Interviewer: A glycine, the one residue without a side chain, sits partway along a helix of our target, a DUF6894 family protein from Aureimonas sp. SK2.

The target reads: MPRFFFHLFDGSEVVSDPEGMELAGLCEAKTEARADCRGFAVEELRSGRPFPIWSAVEICDGDGRVVHREWCRSLIPMTPIDHLRDPVAAEDAQRQAARGSRPGAGS

The starting nanobody reads: EVQLVESGGGLVQTGGSLRLSCTASGSNVLFRRMGWYRQVPGTQYELVAGITFTGRIRYEDSVKGRFTISRDNAKNTLYLQMNSLKPEDTGMYYCAGRRIGQPDRSWGQGTQVTVSS

Folding the sequences together gives this model.
Amino acid sequence: MPRFFFHLFDGSEVVSDPEGMELAGLCEAKTEARADCRGFAVEELRSGRPFPIWSAVEICDGDGRVVHREWCRSLIPMTPIDHLRDPVAAEDAQRQAARGSRPGAGS
Amino acid sequence: EVQLVESGGGLVQTGGSLRLSCTASGSNVLFRRMGWYRQVPGTQYELVAGITFTGRIRYEDSVKGRFTISRDNAKNTLYLQMNSLKPEDTGMYYCAGRRIGQPDRSWGQGTQVTVSS
């Protein structure tokens, strides 16, 4: 099975994963990275720090190539917060998102 | 900070069994990966068995089929069931792990395992 490495970008530094895990493929690696993001976010909040919007788990393959970044903010399906003050702007953003990929809102 | 305390070591005959325990206490006890290490003569530490927070497990080849690692996240406790023990399993066994977002391992003080012929 291929080996994947899960490096944590904590917002300022990269905490390397020297061991990695053998997984069947990238789908399984994304599942592990999302669990890592969830665990890190829980620990940040428990310690009194903000949700780590700018943190990510970087998945590398055995050749050292970055094959995916799992951003901690992807755990939060929410409407972009800058639209909360203007209902017309929020409606326009929802119509635009419905035509393409949603920008982290709506699950 | 976190403190790791091992227990369950002792003297056992070849073919015997031991169960090691490691309890984490203090603050920030959420470990992404934990493991049991044994000290090889000449000061090197060798990973015996490791487990992630999600329950993925890894064994050193020499212990596969004989040792079983497990954890109880509710009790912050890591276990190592050691069966079919051999004299070459003799050593000081350490519990260690990395907390999420910390670069260095936290280490326990160790528990001695001695397997007699």

How should we read the trials?

Designer: All structures and outcomes here are computed rather than measured. Each trial alters the incumbent, the best design so far. Numbering is sequential along each chain, not by an antibody scheme.

Interviewer: What comes of L30T in CDR1 with T54M in CDR2?

Designer: The pair makes a poorer predicted binder. Neither it nor the start has a reliable pose, so contacts cannot explain why.

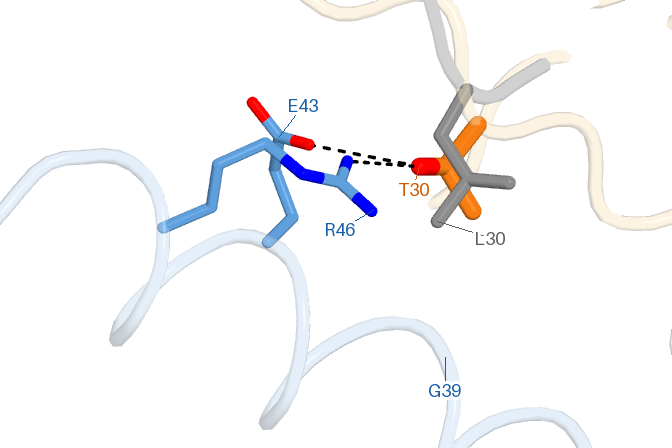
L30T near target Gly39, Glu43 and Arg46, with the old side chain gray, the new one orange and target residues blue. In every panel, a dashed line is a polar contact in that particular model; the text goes by what most predictions agree on, which may be fewer bonds.

Interviewer: And R56V in CDR2?

Designer: It is about level by the score. Trading a positive charge for a small hydrophobic group leaves the pose unresolved, and the start stays.

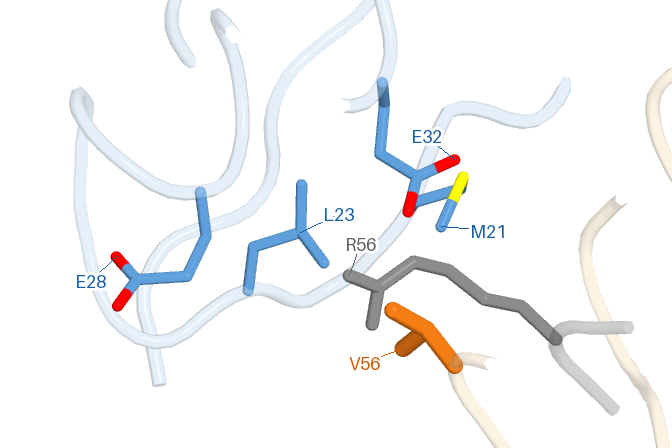
R56V near target Met21, Leu23, Glu28 and Glu32.

Interviewer: What about N28I in CDR1 with R58K in CDR2?

Designer: That design is less likely to bind, by the model. There is still no dependable pose to interpret.

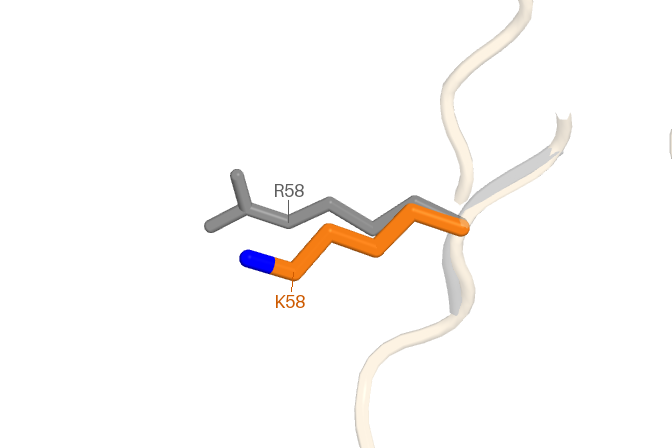
R58K, with the old binder laid onto the new pose.

Interviewer: How does T54L fare with P103L in CDR3?

Designer: It is inferior by the score. Its placement remains uncertain, and neither leucine can be blamed alone.

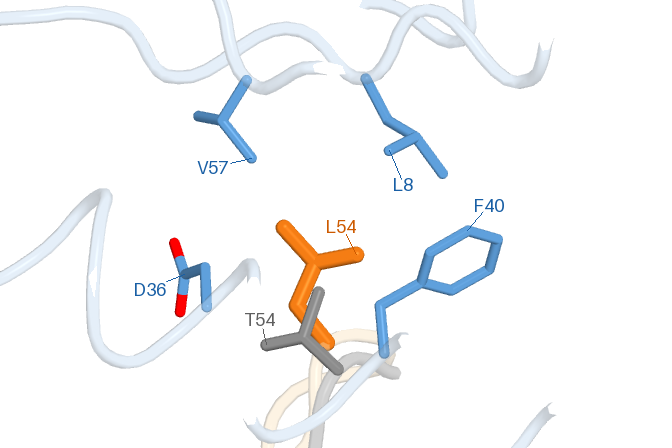
T54L near target Leu8, Asp36, Phe40 and Val57, with the old binder laid onto the new pose.

Interviewer: And T54N with P103E?

Designer: The modelled interface improves, giving a new incumbent with a defined pose. Binder Asn54 hydrogen-bonds to Glu32 and rests against Ala35 on the target helix. Binder Glu103 hydrogen-bonds to Ser16 in a target loop, including its backbone. Both polar groups find partners, but their contributions cannot be separated here.

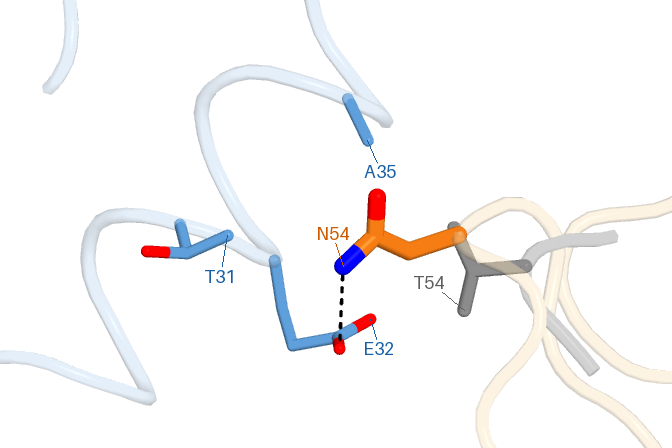
T54N near target Thr31, Glu32 and Ala35.

Interviewer: What does R33Y do in CDR1?

Designer: It gives a poorer predicted binder, without a reliable pose. Binder Arg33 forms a salt bridge with target Asp17 and lies against target Met21. Neutral tyrosine cannot supply that charge pairing, which probably explains the loss.

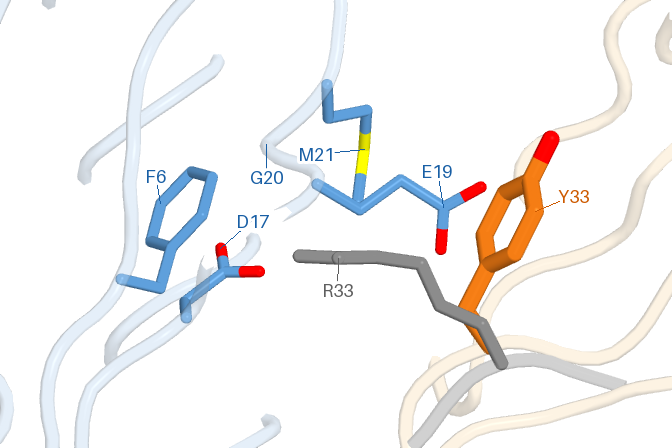
R33Y near target Phe6, Asp17, Glu19 and Met21.

Interviewer: And L30D?

Designer: The modelled interface deteriorates, and the pose becomes uncertain. Binder Leu30 lies against target Val42 and Glu43. Aspartate plausibly gives up hydrophobic contact while bringing a negative charge toward that glutamate.

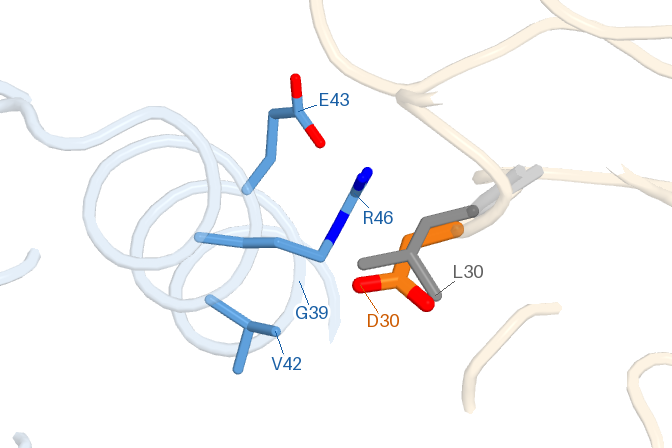
L30D near target Gly39, Val42, Glu43 and Arg46.

Interviewer: What about F53L with N54T in CDR2?

Designer: Predicted binding is about unchanged, so the incumbent stays. Binder Phe53 touches target Ala35 and Gly39, whereas leucine reaches only Ala35. Binder Thr54 keeps the hydrogen bond to target Glu32 and leans on it instead of Ala35. Elsewhere, binder Ile100 gains target Asp36, and binder Leu30 loses target Val42.

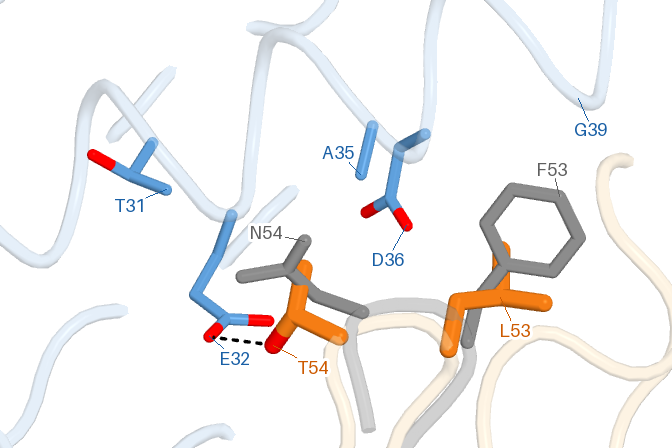
N54T and F53L near target Glu32, Ala35 and Gly39.

Interviewer: How does I100A fare in CDR3?

Designer: It is far less likely to bind, by the model, and has no dependable pose. Binder Ile100 covers target Gly39 and Phe40. Glycine leaves room on the helix surface that alanine is presumably too short to fill.

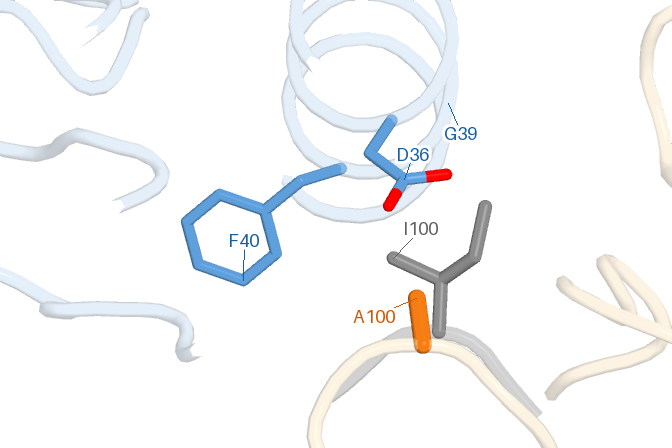
I100A near target Asp36, Gly39 and Phe40, with the variant laid onto the earlier design's pose.

Interviewer: And F53L alone?

Designer: It is superior by the score and is carried forward. The leucine keeps target Ala35 and gives up Gly39. Binder Thr52 and Arg56 gain contact with target Glu32 and Glu28 respectively, while binder Leu30 and Glu103 lose packing against target Val42 and Ser16. The smaller side chain may let CDR2 settle better, and N54T apparently cancels that benefit in the paired trial.

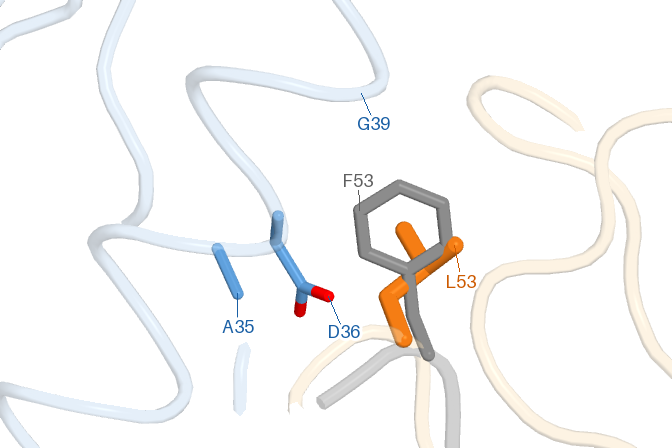
F53L near target Ala35, Asp36 and Gly39.

Interviewer: What happens with R56T?

Designer: This better predicted binder becomes the incumbent. Binder Arg56 stretches across target Met21, Leu23, Glu28 and Glu32, forming a salt bridge with the last; threonine hydrogen-bonds to Glu32 instead. Binder Arg32 gains packing against target Phe6, and binder Arg58 bonds to the backbone of target Glu22 and escapes the like charge of target Arg3. Binder Arg33 loses target Met21, and binder Asn54 its bond to target Glu32. A compact polar residue may allow a better overall fit, even at the cost of a salt bridge.

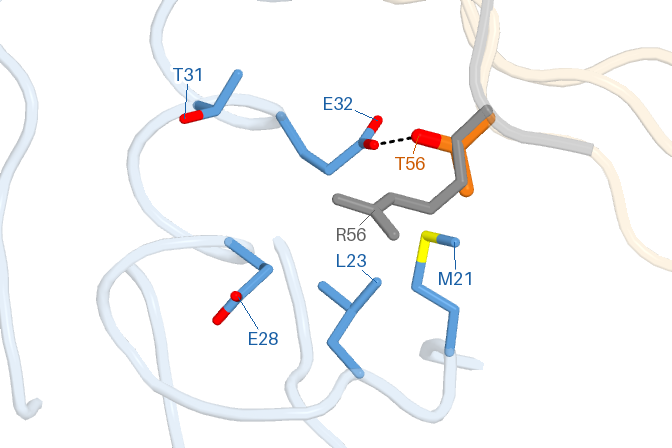
R56T near target Met21, Leu23, Glu28 and Glu32.

Interviewer: And S27L in CDR1 with I100L?

Designer: The modelled interface deteriorates. Binder Ser27 has a backbone hydrogen bond to target Arg46, while Leu27 makes no lasting contact. Binder Leu100 keeps target Gly39 and Phe40 and adds Asp36. Binder Asn28 shifts from target Glu43 to Arg46, and binder Arg33 loses its bond to the backbone of target Gly20. The lost bonds may outweigh the added packing, but neither replacement is isolated.

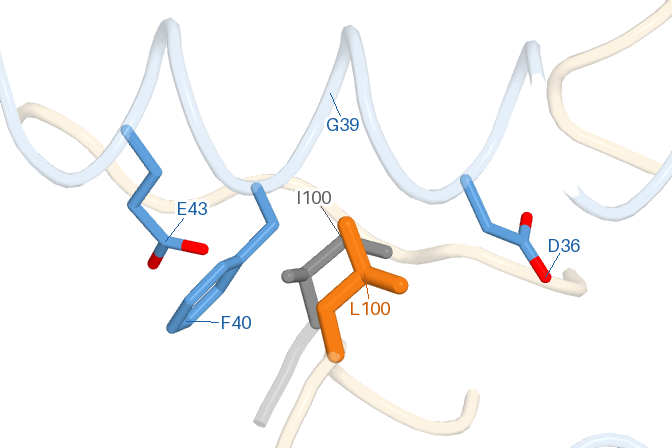
I100L near target Asp36, Gly39, Phe40 and Glu43.

Interviewer: What about N28I by itself?

Designer: It is inferior by the score. Binder Asn28 rests against target Glu43, whereas isoleucine finds no stable partner. Binder Leu30 slides from target Gly39 to Glu43, and binder Ser27 loses its bond to target Arg46, suggesting that asparagine helps position the loop.

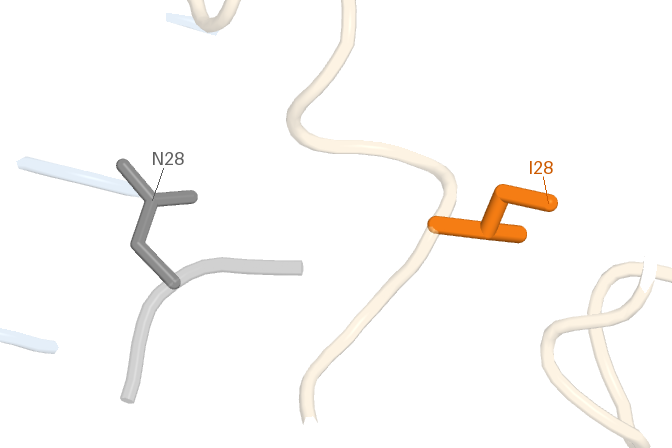
N28I, with the old binder laid onto the new pose.

Interviewer: How do V29L and L30V fare?

Designer: The design is more likely to bind, by the model, and both replacements are kept. Binder Val29 has no consistent contact, and Leu29 only grazes target Glu43. Binder Val30 retains target Gly39 and adds packing and a backbone hydrogen bond to Glu43, although binder Arg58 loses its bond to target Glu22. Shorter valine may bring the backbone closer, but the credit belongs to the pair.

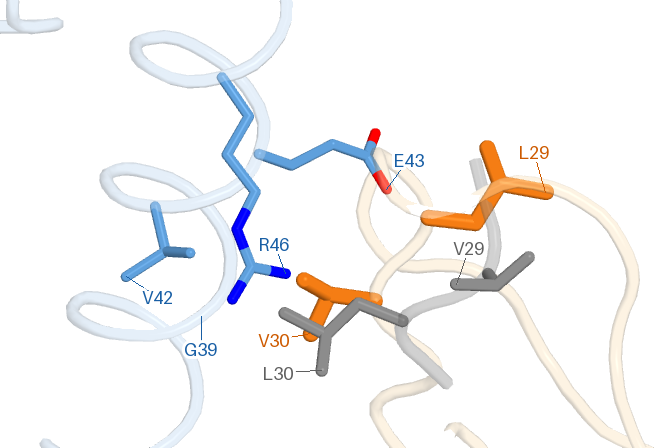
L30V and V29L near target Gly39, Val42, Glu43 and Arg46.

Interviewer: And S27N?

Designer: It is about even by the score and is not kept. Binder residue 27 loses its backbone bond to target Arg46, while binder Arg58 regains the backbone of target Glu22, perhaps compensating.

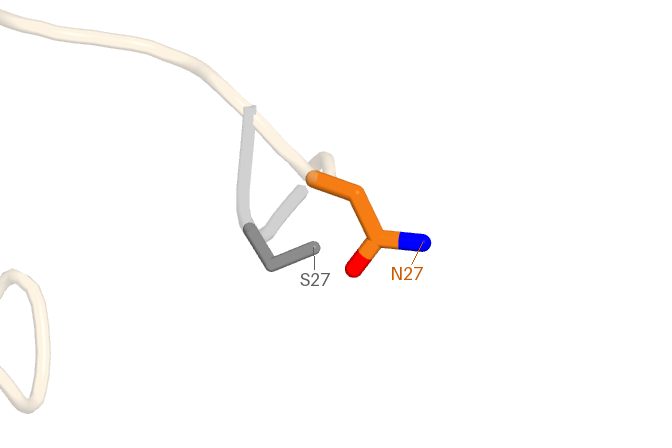
S27N on the binder.

Interviewer: What does Q102F do in CDR3?

Designer: The modelled interface holds about steady, and the incumbent stays. Glutamine and phenylalanine both merely brush target Val15, so the ring seems to have little to engage.

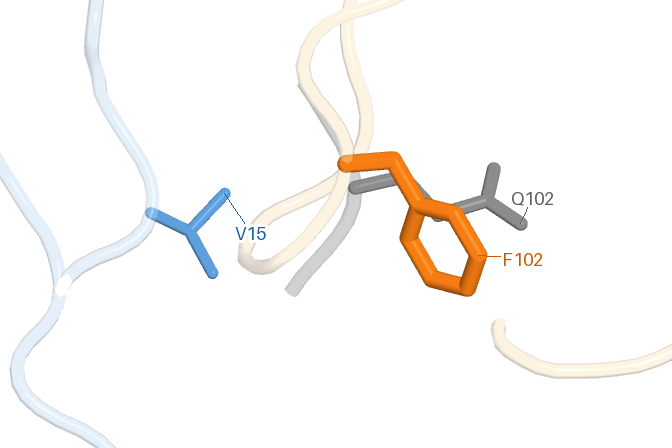
Q102F near target Val15.

Interviewer: And R32P in CDR1 with R105N in CDR3?

Designer: That is a far poorer predicted binder, with no reliable pose. Binder Arg32 lies against target Phe6, bonds to its backbone and forms a salt bridge with target Asp36. Binder Arg105 pairs with target Glu19. Losing both charges probably hurts, and proline may distort CDR1, but these effects cannot be separated.

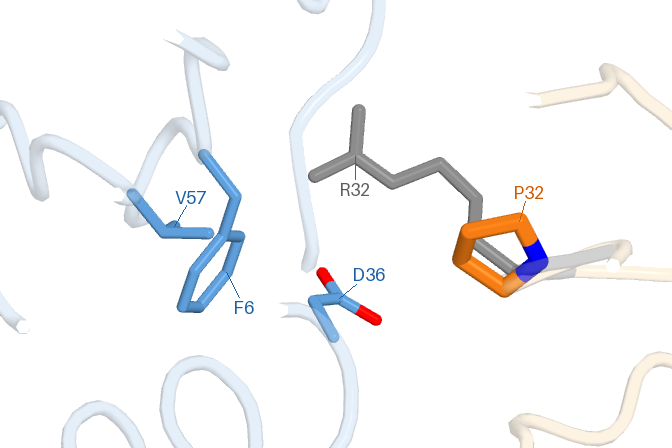
R32P near target Phe6, Asp36 and Val57, with the variant laid onto the earlier design's pose.

Interviewer: Which design is best overall?

Designer: The one carrying V29L, L30V, F53L, T54N, R56T and P103E. It is a far better predicted binder than the start, with a confidently modelled interface.

It reads: EVQLVESGGGLVQTGGSLRLSCTASGSNLVFRRMGWYRQVPGTQYELVAGITLNGTIRYEDSVKGRFTISRDNAKNTLYLQMNSLKPEDTGMYYCAGRRIGQEDRSWGQGTQVTVSS

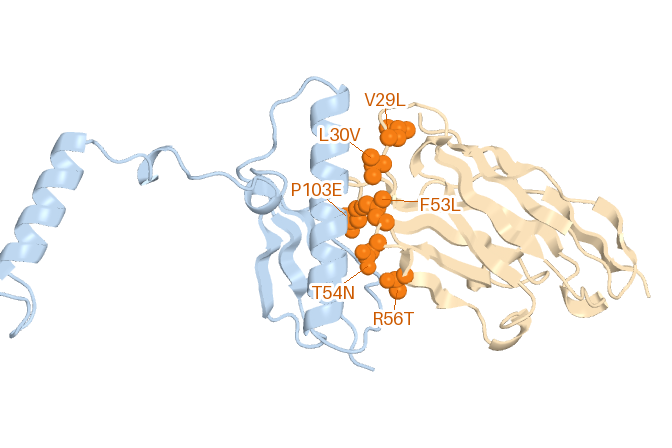
The final complex, with the target pale blue, the binder pale orange and side chains that differ from the start as orange spheres.

Interviewer: What does this target want from a binder?

Designer: The predictions favor arginines facing its acidic residues: binder Arg32 at target Asp36, Arg33 at target Asp17, Arg98 and Arg105 at target Glu19, and Arg99 at target Glu43. Only Arg33 is tested alone.

Along the target helix, they favor aliphatic side chains: binder Ile100 against target Phe40, Val30 over target Gly39 and Leu53 on target Ala35. Around target Glu32 they favor the binder's compact, polar Thr52, Asn54 and Thr56, and near target Arg46 they favor keeping binder Asn28.

They disfavor aspartate at binder position 30, isoleucine at 28, shrinking Ile100 to alanine, and removing Arg33 or the Arg32 and Arg105 pair.